# A nanobody against a DUF3791 domain-containing protein

The surface this nanobody covered, on a DUF3791 domain-containing protein from Prevotellaceae, was almost entirely helical. It combined a nonpolar patch of phenylalanine, alanine and leucine side chains with a cluster of acidic residues and a lysine.

Target sequence: MDLTHNIIEYVNCCVGAFANRFKLTLAQSYAYLRRFKGIDFLIDCYAAEHTLSIEDVVEDIMLLCQKNGGRVGC

Starting nanobody: QLQLVESGGGLVQAGGSMRLSCAASGFSDDDRIGWHRQAPGKQRELVAKIRGGITSYDDSVKGRFTISRDNTKNTVYLQMNSLKVEDTAVYYCAAISLAVGIPGDYWGQGTQVTVSS

A model of the two together, with the target as the first chain:
């Protein structure tokens, strides 16, 4: 099992779920999450985050990005 | 420094009760804290989690286990009632911090729970 492949698939799934939740295009969602450290967070915290529901993960990256200056979900 | 230290594990008879404690130094109420367990030969699985007073449980423990948090003691508890042999596992406290500069997942060392028939 390729852990790197699993993390990439997971990140892509979360970017999509964030886009749907906040009515962004995929490109907007990715750029936002990259800028405000959401992508880094998902990679670094994969061990714990992937055990949560997608709704919980979207909430976590929303809050994490807000703490880093993002405004989505405010 | 962010740190998680579990305690309270041991041997208990089936049908019995046990409370695990997780000293969660440096975490705030909006961080997610939970308990995972790993039985021999099995993958680690999420058992219960808490953030801001909101709790959730794996179906296998609903009605038997209760997670709670005492912010004055910086401690998260797992009350385990009606224990079954299949609850035998190493129990890990884990946290997800959203803190600026130190976001991450954190894991304790684990505490053994053994349920004898």
């Amino acid at each position: 099992m390729d852990l790197t492949h699993n993390i990439i698939e997971y990140v892509n799934c979360c970017v999509g779920a964030f886009a749907n939740r906040f009515k962004l295009t995929l490109a907007q969602s990715y750029a936002y999450l990259r800028r405000f450290k959401g992508i880094d967070f998902l990679i670094d915290c994969y061990a714990a985050e992937h055990t949560l529901s997608i709704e919980d993960v979207v909430e976590d990256i929303m809050l994490l990005c807000q703490k880093n200056g993002g405004r989505v979900g405010c | 420094q962010l740190q998680l230290v579990e305690s309270g594990g041991g041997l208990v008879q089936a049908g019995g009760s046990m409370r695990l404690s997780c000293a969660a130094s440096g975490f705030s109420d909006d961080d997610r804290i939970g308990w995972h367990r790993q039985a021999p030969g099995k993958q680690r699985e999420l058992v219960a989690k808490i953030r801001g007073g909101i709790t959730s449980y794996d179906d296998s423990v609903k009605g038997r286990f209760t997670i709670s948090r005492d912010n004055t003691k910086n401690t998260v508890y797992l009350q385990m009632n009606s224990l079954k042999v299949e609850d035998t596992a190493v129990y890990y406290c884990a946290a997800i911090s959203l803190a600026v500069g130190i976001p991450g997942d954190y894991w304790g060392q684990g505490t053994q729970v053994t349920v004898s028939s």

Residues are numbered sequentially along each chain, not by an antibody scheme. None of these binders was made or assayed, and all structures and outcomes are computed predictions.

In the starting model, binder R32, K49 and R51 faced the target's acidic D56, E59 and D60, while binder D30 paired with target K67. CDR3 lay across the target's F41, A48, L63 and L64, and framework W107 rested against target A47 and A48. Each variant was compared with its parent, the best design up to that point.

## R51->L + G104->E

With R51->L + G104->E, the modelled interface deteriorated sharply. R51, in CDR2, had formed salt bridges with target E59 and D60, while G104, in CDR3, had grazed target C45. The variant could not be placed reliably. Removing a positive charge and adding a negative one may both have been unfavorable against an acidic surface.

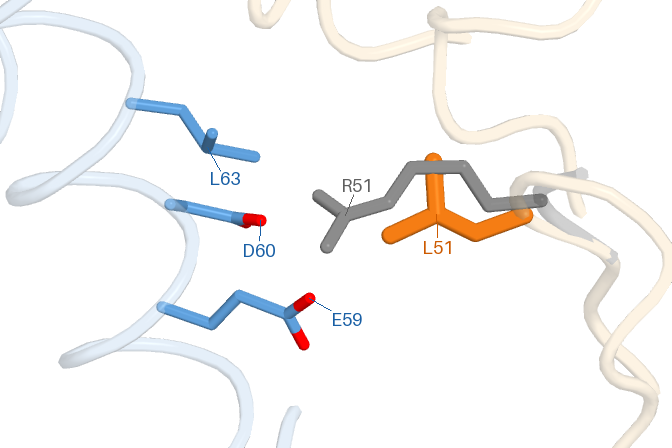
R51->L overlaid on the parent's pose near target E59, D60 and L63, with the old side chain gray, the new one orange and target residues blue. The close-ups each come from a single predicted structure, whose polar contacts are dashed; the discussion ignores those that don't recur across predictions.

## R32->P + I96->H

R32->P + I96->H caused a large deterioration in the modelled interface. R32, in CDR1, had paired with target D56, E59 and D60, and I96, in CDR3, had nestled against target F41, A48 and E49. No dependable pose emerged. Proline cannot form salt bridges and histidine is more polar than isoleucine, so either change could have been responsible.

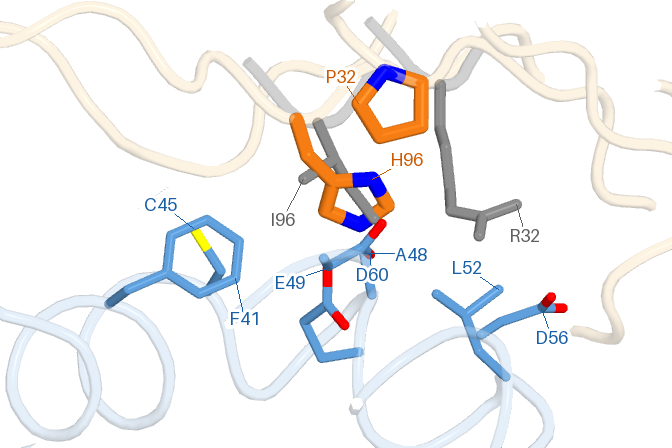
R32->P + I96->H, with target F41, A48, E49, D56 and D60.

## V100->Y + D105->L

The CDR3 changes V100->Y + D105->L made the modelled interface deteriorate severely. Binder V100 had leaned on target K67. Binder D105 had contacted target C45 and A48, hydrogen-bonding to the latter's backbone. Leucine's side chain cannot make that bond, a plausible cost, but the variant's position was uncertain and the bulky tyrosine may also have mattered.

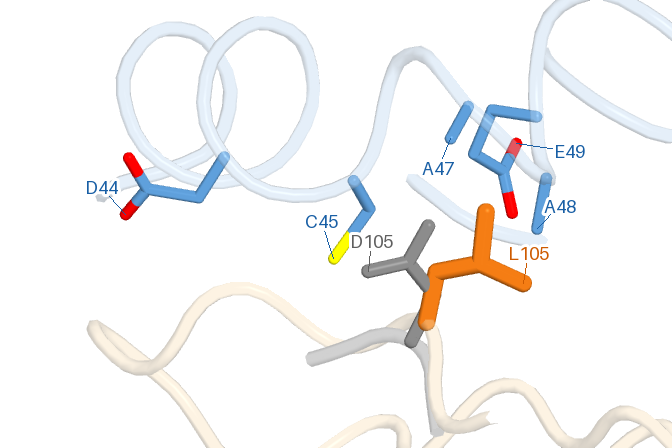
D105->L overlaid on the parent's pose, beside target C45, A47 and A48.

## S97->T + D105->A

After S97->T + D105->A, the modelled interface deteriorated. At CDR3 position 97, threonine brushed target F41 just as serine had. Binder A105 still met target C45 but lost both the contact and the hydrogen bond with A48. That loss seemed the likelier cause, although the two changes were not separated here.

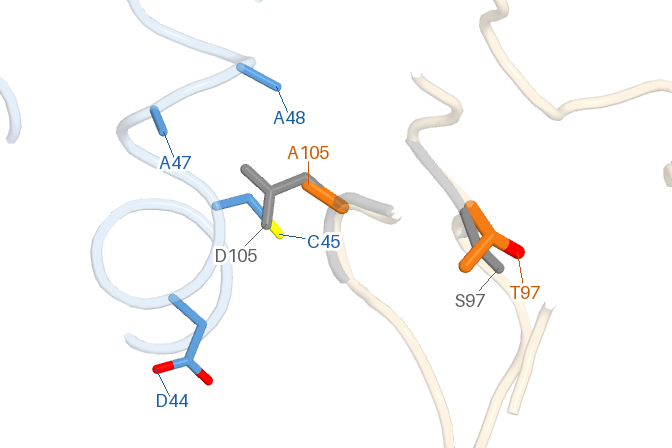
S97->T + D105->A, with target D44, C45, A47 and A48.

## R32->Y + V100->M

The variant R32->Y + V100->M showed a steep deterioration of the modelled interface. Binder Y32 lay against target L52, D56 and D60 and hydrogen-bonded to D56, but arginine's salt bridges were gone. Binder M100 kept the contact with target K67. This suggested that a neutral ring was a poor substitute for a positive charge among carboxylates.

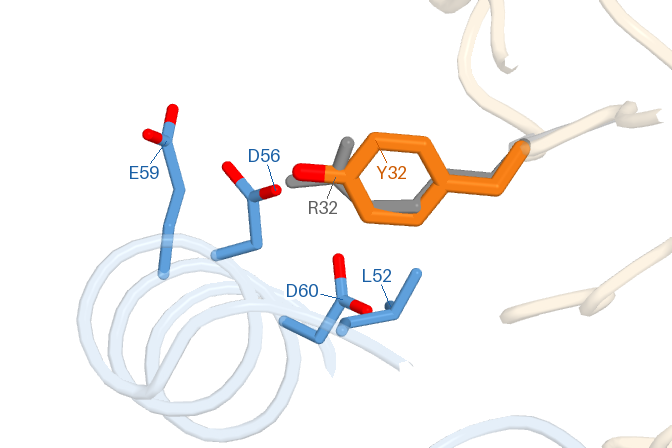
R32->Y among target L52, D56, E59 and D60.

## V100->P + I102->R

V100->P + I102->R left the modelled interface essentially unchanged. Proline rested on target K67 as valine had, and CDR3 position 102 made no lasting target contact as either isoleucine or arginine. The added charge apparently found no partner, and the starting design remained the parent.

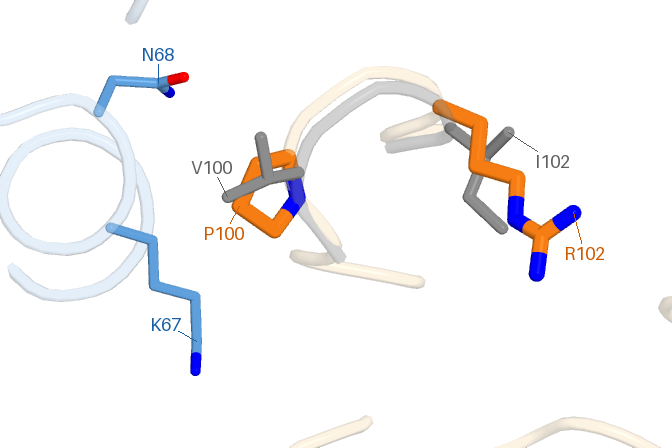
V100->P + I102->R, with target K67 and N68.

## R51->H + L98->N

Under R51->H + L98->N, the modelled interface deteriorated greatly. L98, in CDR3, had sat against target F41, L63 and K67, surroundings that should suit leucine better than polar asparagine. Histidine, shorter than arginine and mostly neutral, was unlikely to preserve binder R51's salt bridges. Without a trustworthy pose, neither explanation could be checked.

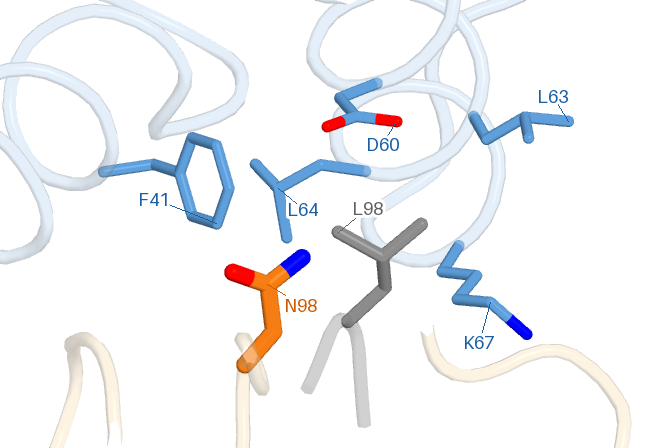
L98->N overlaid on the parent's pose, near target F41, L63, L64 and K67.

## P103->S + D105->E

With P103->S + D105->E, the modelled interface held about level. P103, in CDR3, had packed against target F41 and L64, whereas serine only skimmed L64. Binder E105 retained aspartate's contacts and hydrogen-bonded to the backbone of target A47 as well as A48. A longer carboxylate seemed tolerable, though the changes could have offset each other. The pair was not adopted.

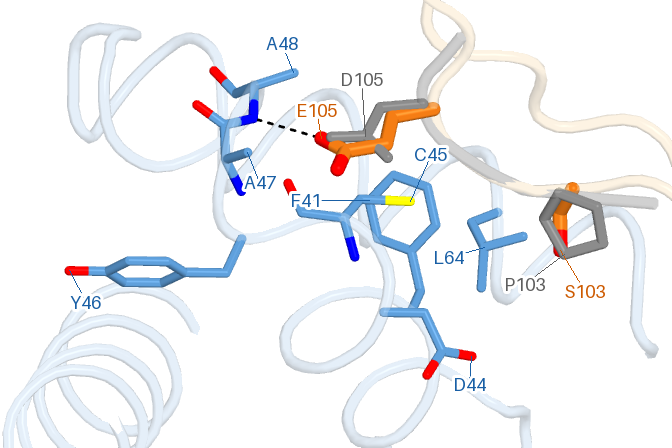
P103->S + D105->E, with target F41, C45, A47, A48 and L64.

## I96->F + V100->I

I96->F + V100->I brought a severe deterioration of the modelled interface. Both side chains stayed hydrophobic but grew, and no reliable pose was found. The space that binder I96 had filled beside target F41, A48 and E49 may have been too tight for a ring, although an effect of isoleucine next to target K67 could not be excluded.

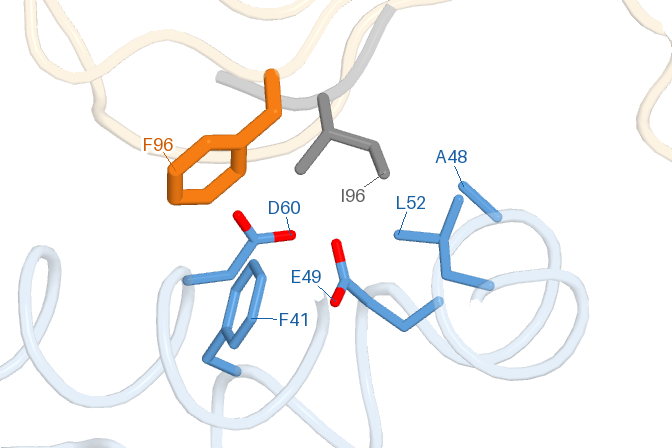
I96->F beside target F41, A48, E49 and L52.

## I33->V + V100->P

With I33->V + V100->P, the modelled interface improved. Position 33, in CDR1, had no persistent target contact before or after, and binder P100 preserved the contact with target K67, so the contacts did not explain the gain. Proline had brought no benefit alongside I102->R, leaving open whether valine or the combination mattered. Both changes were carried forward.

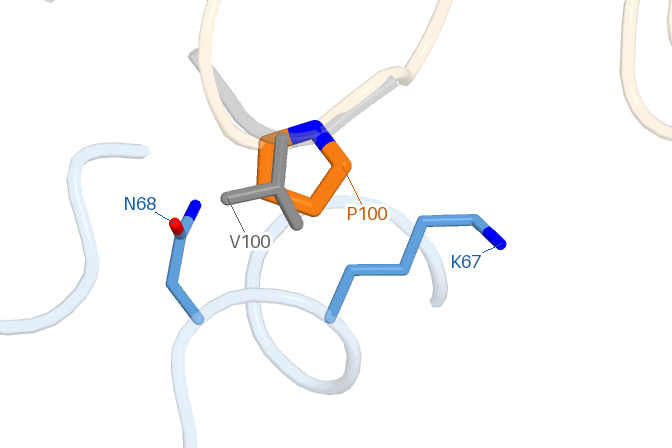
V100->P beside target K67 and N68.

## G104->S + D105->T

Introducing G104->S + D105->T into the new parent made the modelled interface deteriorate sharply. These binder positions had faced target C45 and A48, but the variant had no well-defined placement. Threonine removed the carboxylate that had bonded to the target backbone, and serine may have disfavored a loop shape available to glycine.

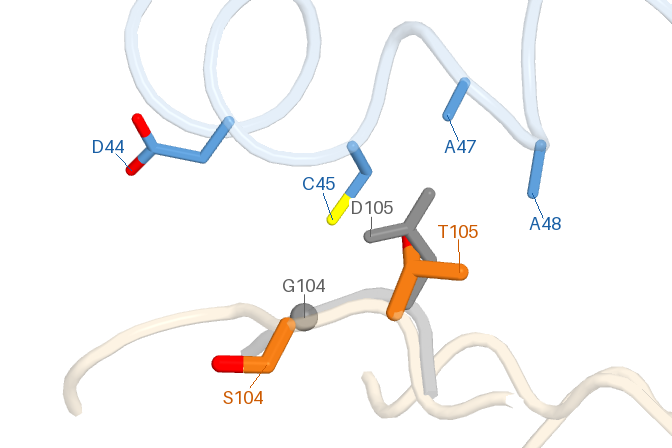
G104->S + D105->T, with target D44, C45, A47 and A48.

## P103->S

On its own, P103->S improved the modelled interface. Serine only brushed target F41 and L64, where proline had packed more closely, so added contact was not the reason. Releasing proline's backbone constraint may have let CDR3 settle more comfortably. The earlier neutral result with this change had involved D105->E and a different parent. S103 was kept.

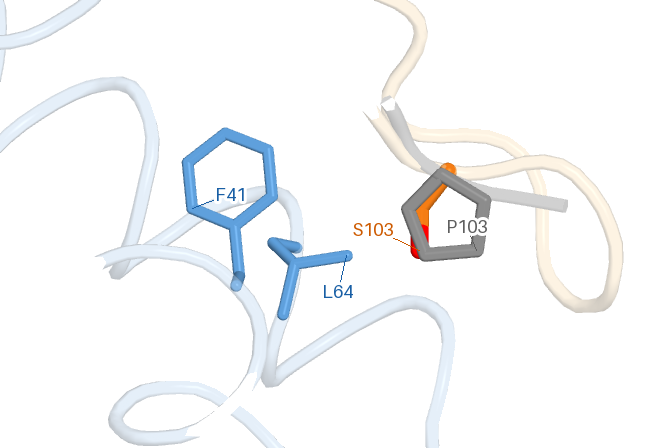
P103->S beside target F41 and L64.

## I54->S + S97->V

I54->S + S97->V yielded an improvement in the modelled interface. Position 54, in CDR2, remained without stable target contact, and binder V97 grazed target F41 as serine had. Binder R51 lost its packing against target E59 but kept its salt bridges. Nothing in these contacts accounted for the gain, which may have come from loop conformation. This variant became the parent.

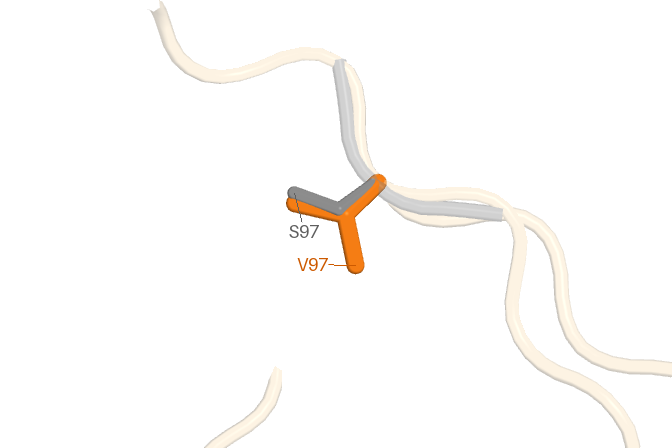
S97->V, with no target residue near enough to be drawn.

## R51->T + P100->Y

Following R51->T + P100->Y, the modelled interface deteriorated greatly. Threonine gave up the salt bridges to target E59 and D60, and tyrosine lay against target N68 instead of K67. Binder R32 shifted its packing from target L52 and D56 to D60 and lost a hydrogen bond to D56's backbone, while framework H36 gained one to target T51. Lost charge pairing probably contributed, but the rearrangement could have come from either change.

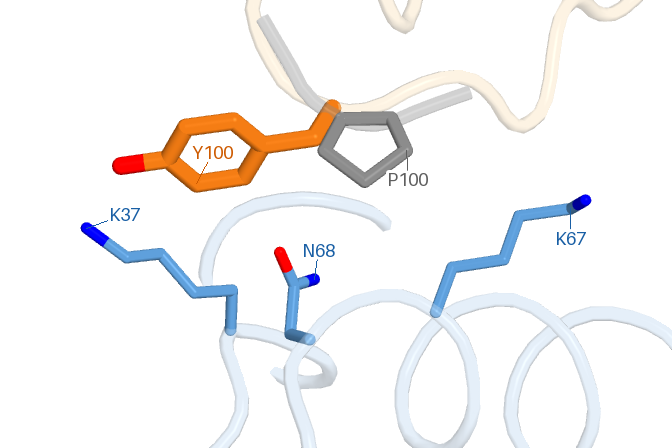
P100->Y, with target K37, K67 and N68.

## I102->D + D105->A

I102->D + D105->A led to a large deterioration of the modelled interface. Alanine again kept target C45 while losing the contact and backbone hydrogen bond with A48. Binder D102, like the isoleucine before it, found no steady partner, though its charge may have added a longer-range penalty near this acidic target.

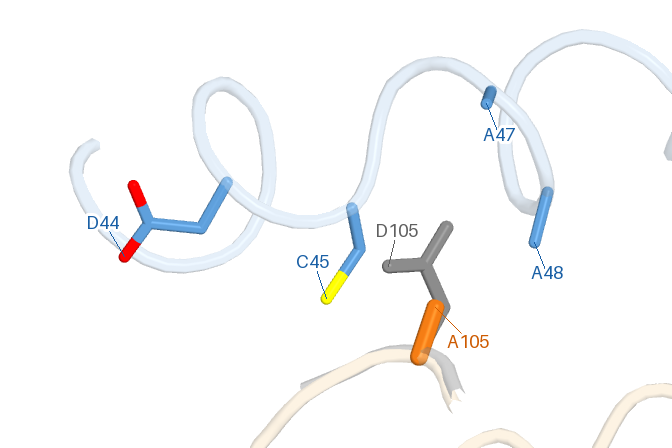
D105->A beside target D44, C45, A47 and A48.

## R32->Y + L98->I

When R32->Y + L98->I was introduced, the modelled interface deteriorated steeply. Tyrosine again traded salt bridges for a hydrogen bond to target D56. Binder I98 kept leucine's partners and added target D60 and L64, but binder D30 lost its salt bridge to target K67. Broader packing apparently could not make up for the missing charge pairs.

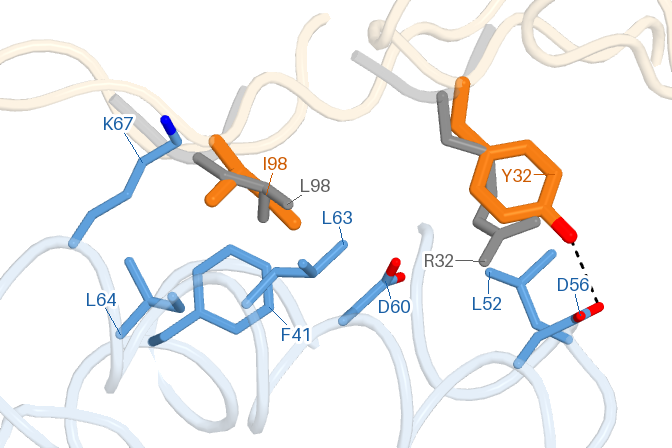
R32->Y + L98->I, with target F41, D56, D60, L63, L64 and K67.

## D105->S

The single change D105->S made the modelled interface deteriorate. Serine touched target C45 but neither packed against A48 nor bonded to its backbone, and binder R32 also lost its hydrogen bond to the backbone of target D56. A small hydroxyl seemed to lack the reach or charge that aspartate supplied.

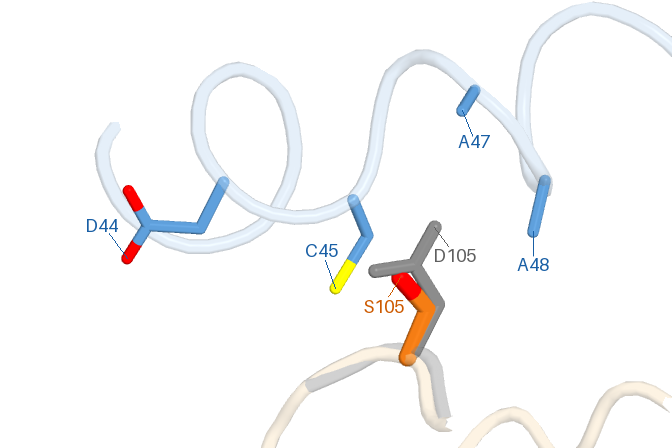
D105->S near target D44, C45, A47 and A48.

## R32->H + P100->E

With R32->H + P100->E, the modelled interface deteriorated severely. Histidine stayed against target L52 and hydrogen-bonded to D60 but formed no salt bridges. Binder E100 merely skimmed target K67 and N68, without pairing with the lysine. Some packing was gained and some lost elsewhere, and the missing charge at binder position 32 was again a likely contributor.

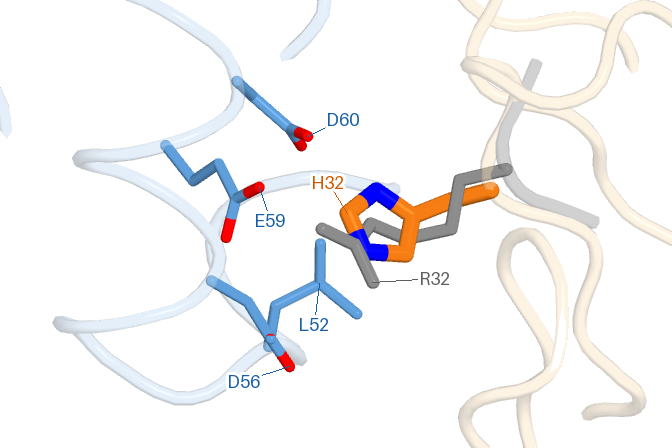
R32->H among target L52, D56, E59 and D60.

## The final design

The best design carried I33->V + I54->S + S97->V + V100->P + P103->S. Its modelled interface was confidently predicted and had improved greatly over the start.

Final nanobody: QLQLVESGGGLVQAGGSMRLSCAASGFSDDDRVGWHRQAPGKQRELVAKIRGGSTSYDDSVKGRFTISRDNTKNTVYLQMNSLKVEDTAVYYCAAIVLAPGISGDYWGQGTQVTVSS

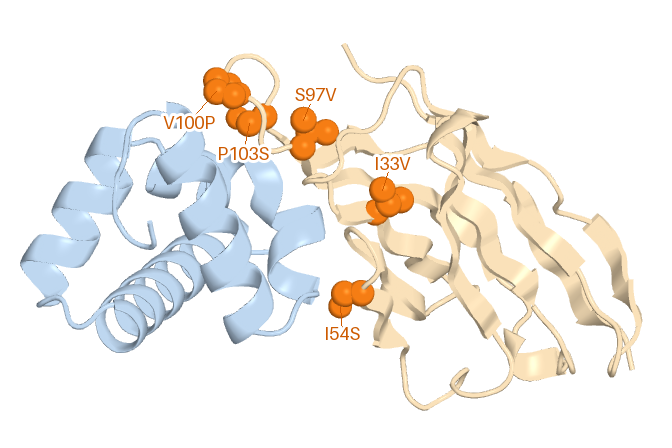
The final complex, with the target pale blue, the binder pale orange and the side chains that differ from the start as orange spheres.

## What this target wants from a binder

The predictions favored long, positively charged side chains opposite target D56, E59 and D60, supplied by binder R32, K49 and R51. They also favored aliphatic residues around target F41, supplied by binder I96 and L98. Every variant replacing R32, R51, I96 or L98 deteriorated greatly in the models, though each carried a second change.

At binder position 105 the predictions favored a carboxylate able to hydrogen-bond to the backbone of target A48. Aspartate was retained, glutamate appeared tolerable in one pairing, and serine alone was a step back. The final interface also included binder D30 and P100 on target K67, W107 on target A47 and A48, and framework H36 and L46 on target T51. Of these positions, only 100 was varied.

The models argued against neutralizing the binder's arginines or D105, and less directly against a ring at 96, a polar residue at 98 or tyrosine at 100. The predicted gains came from modest changes at loop positions with limited or no target contact, which left the salt bridges, the central nonpolar contacts and the backbone hydrogen bond in place.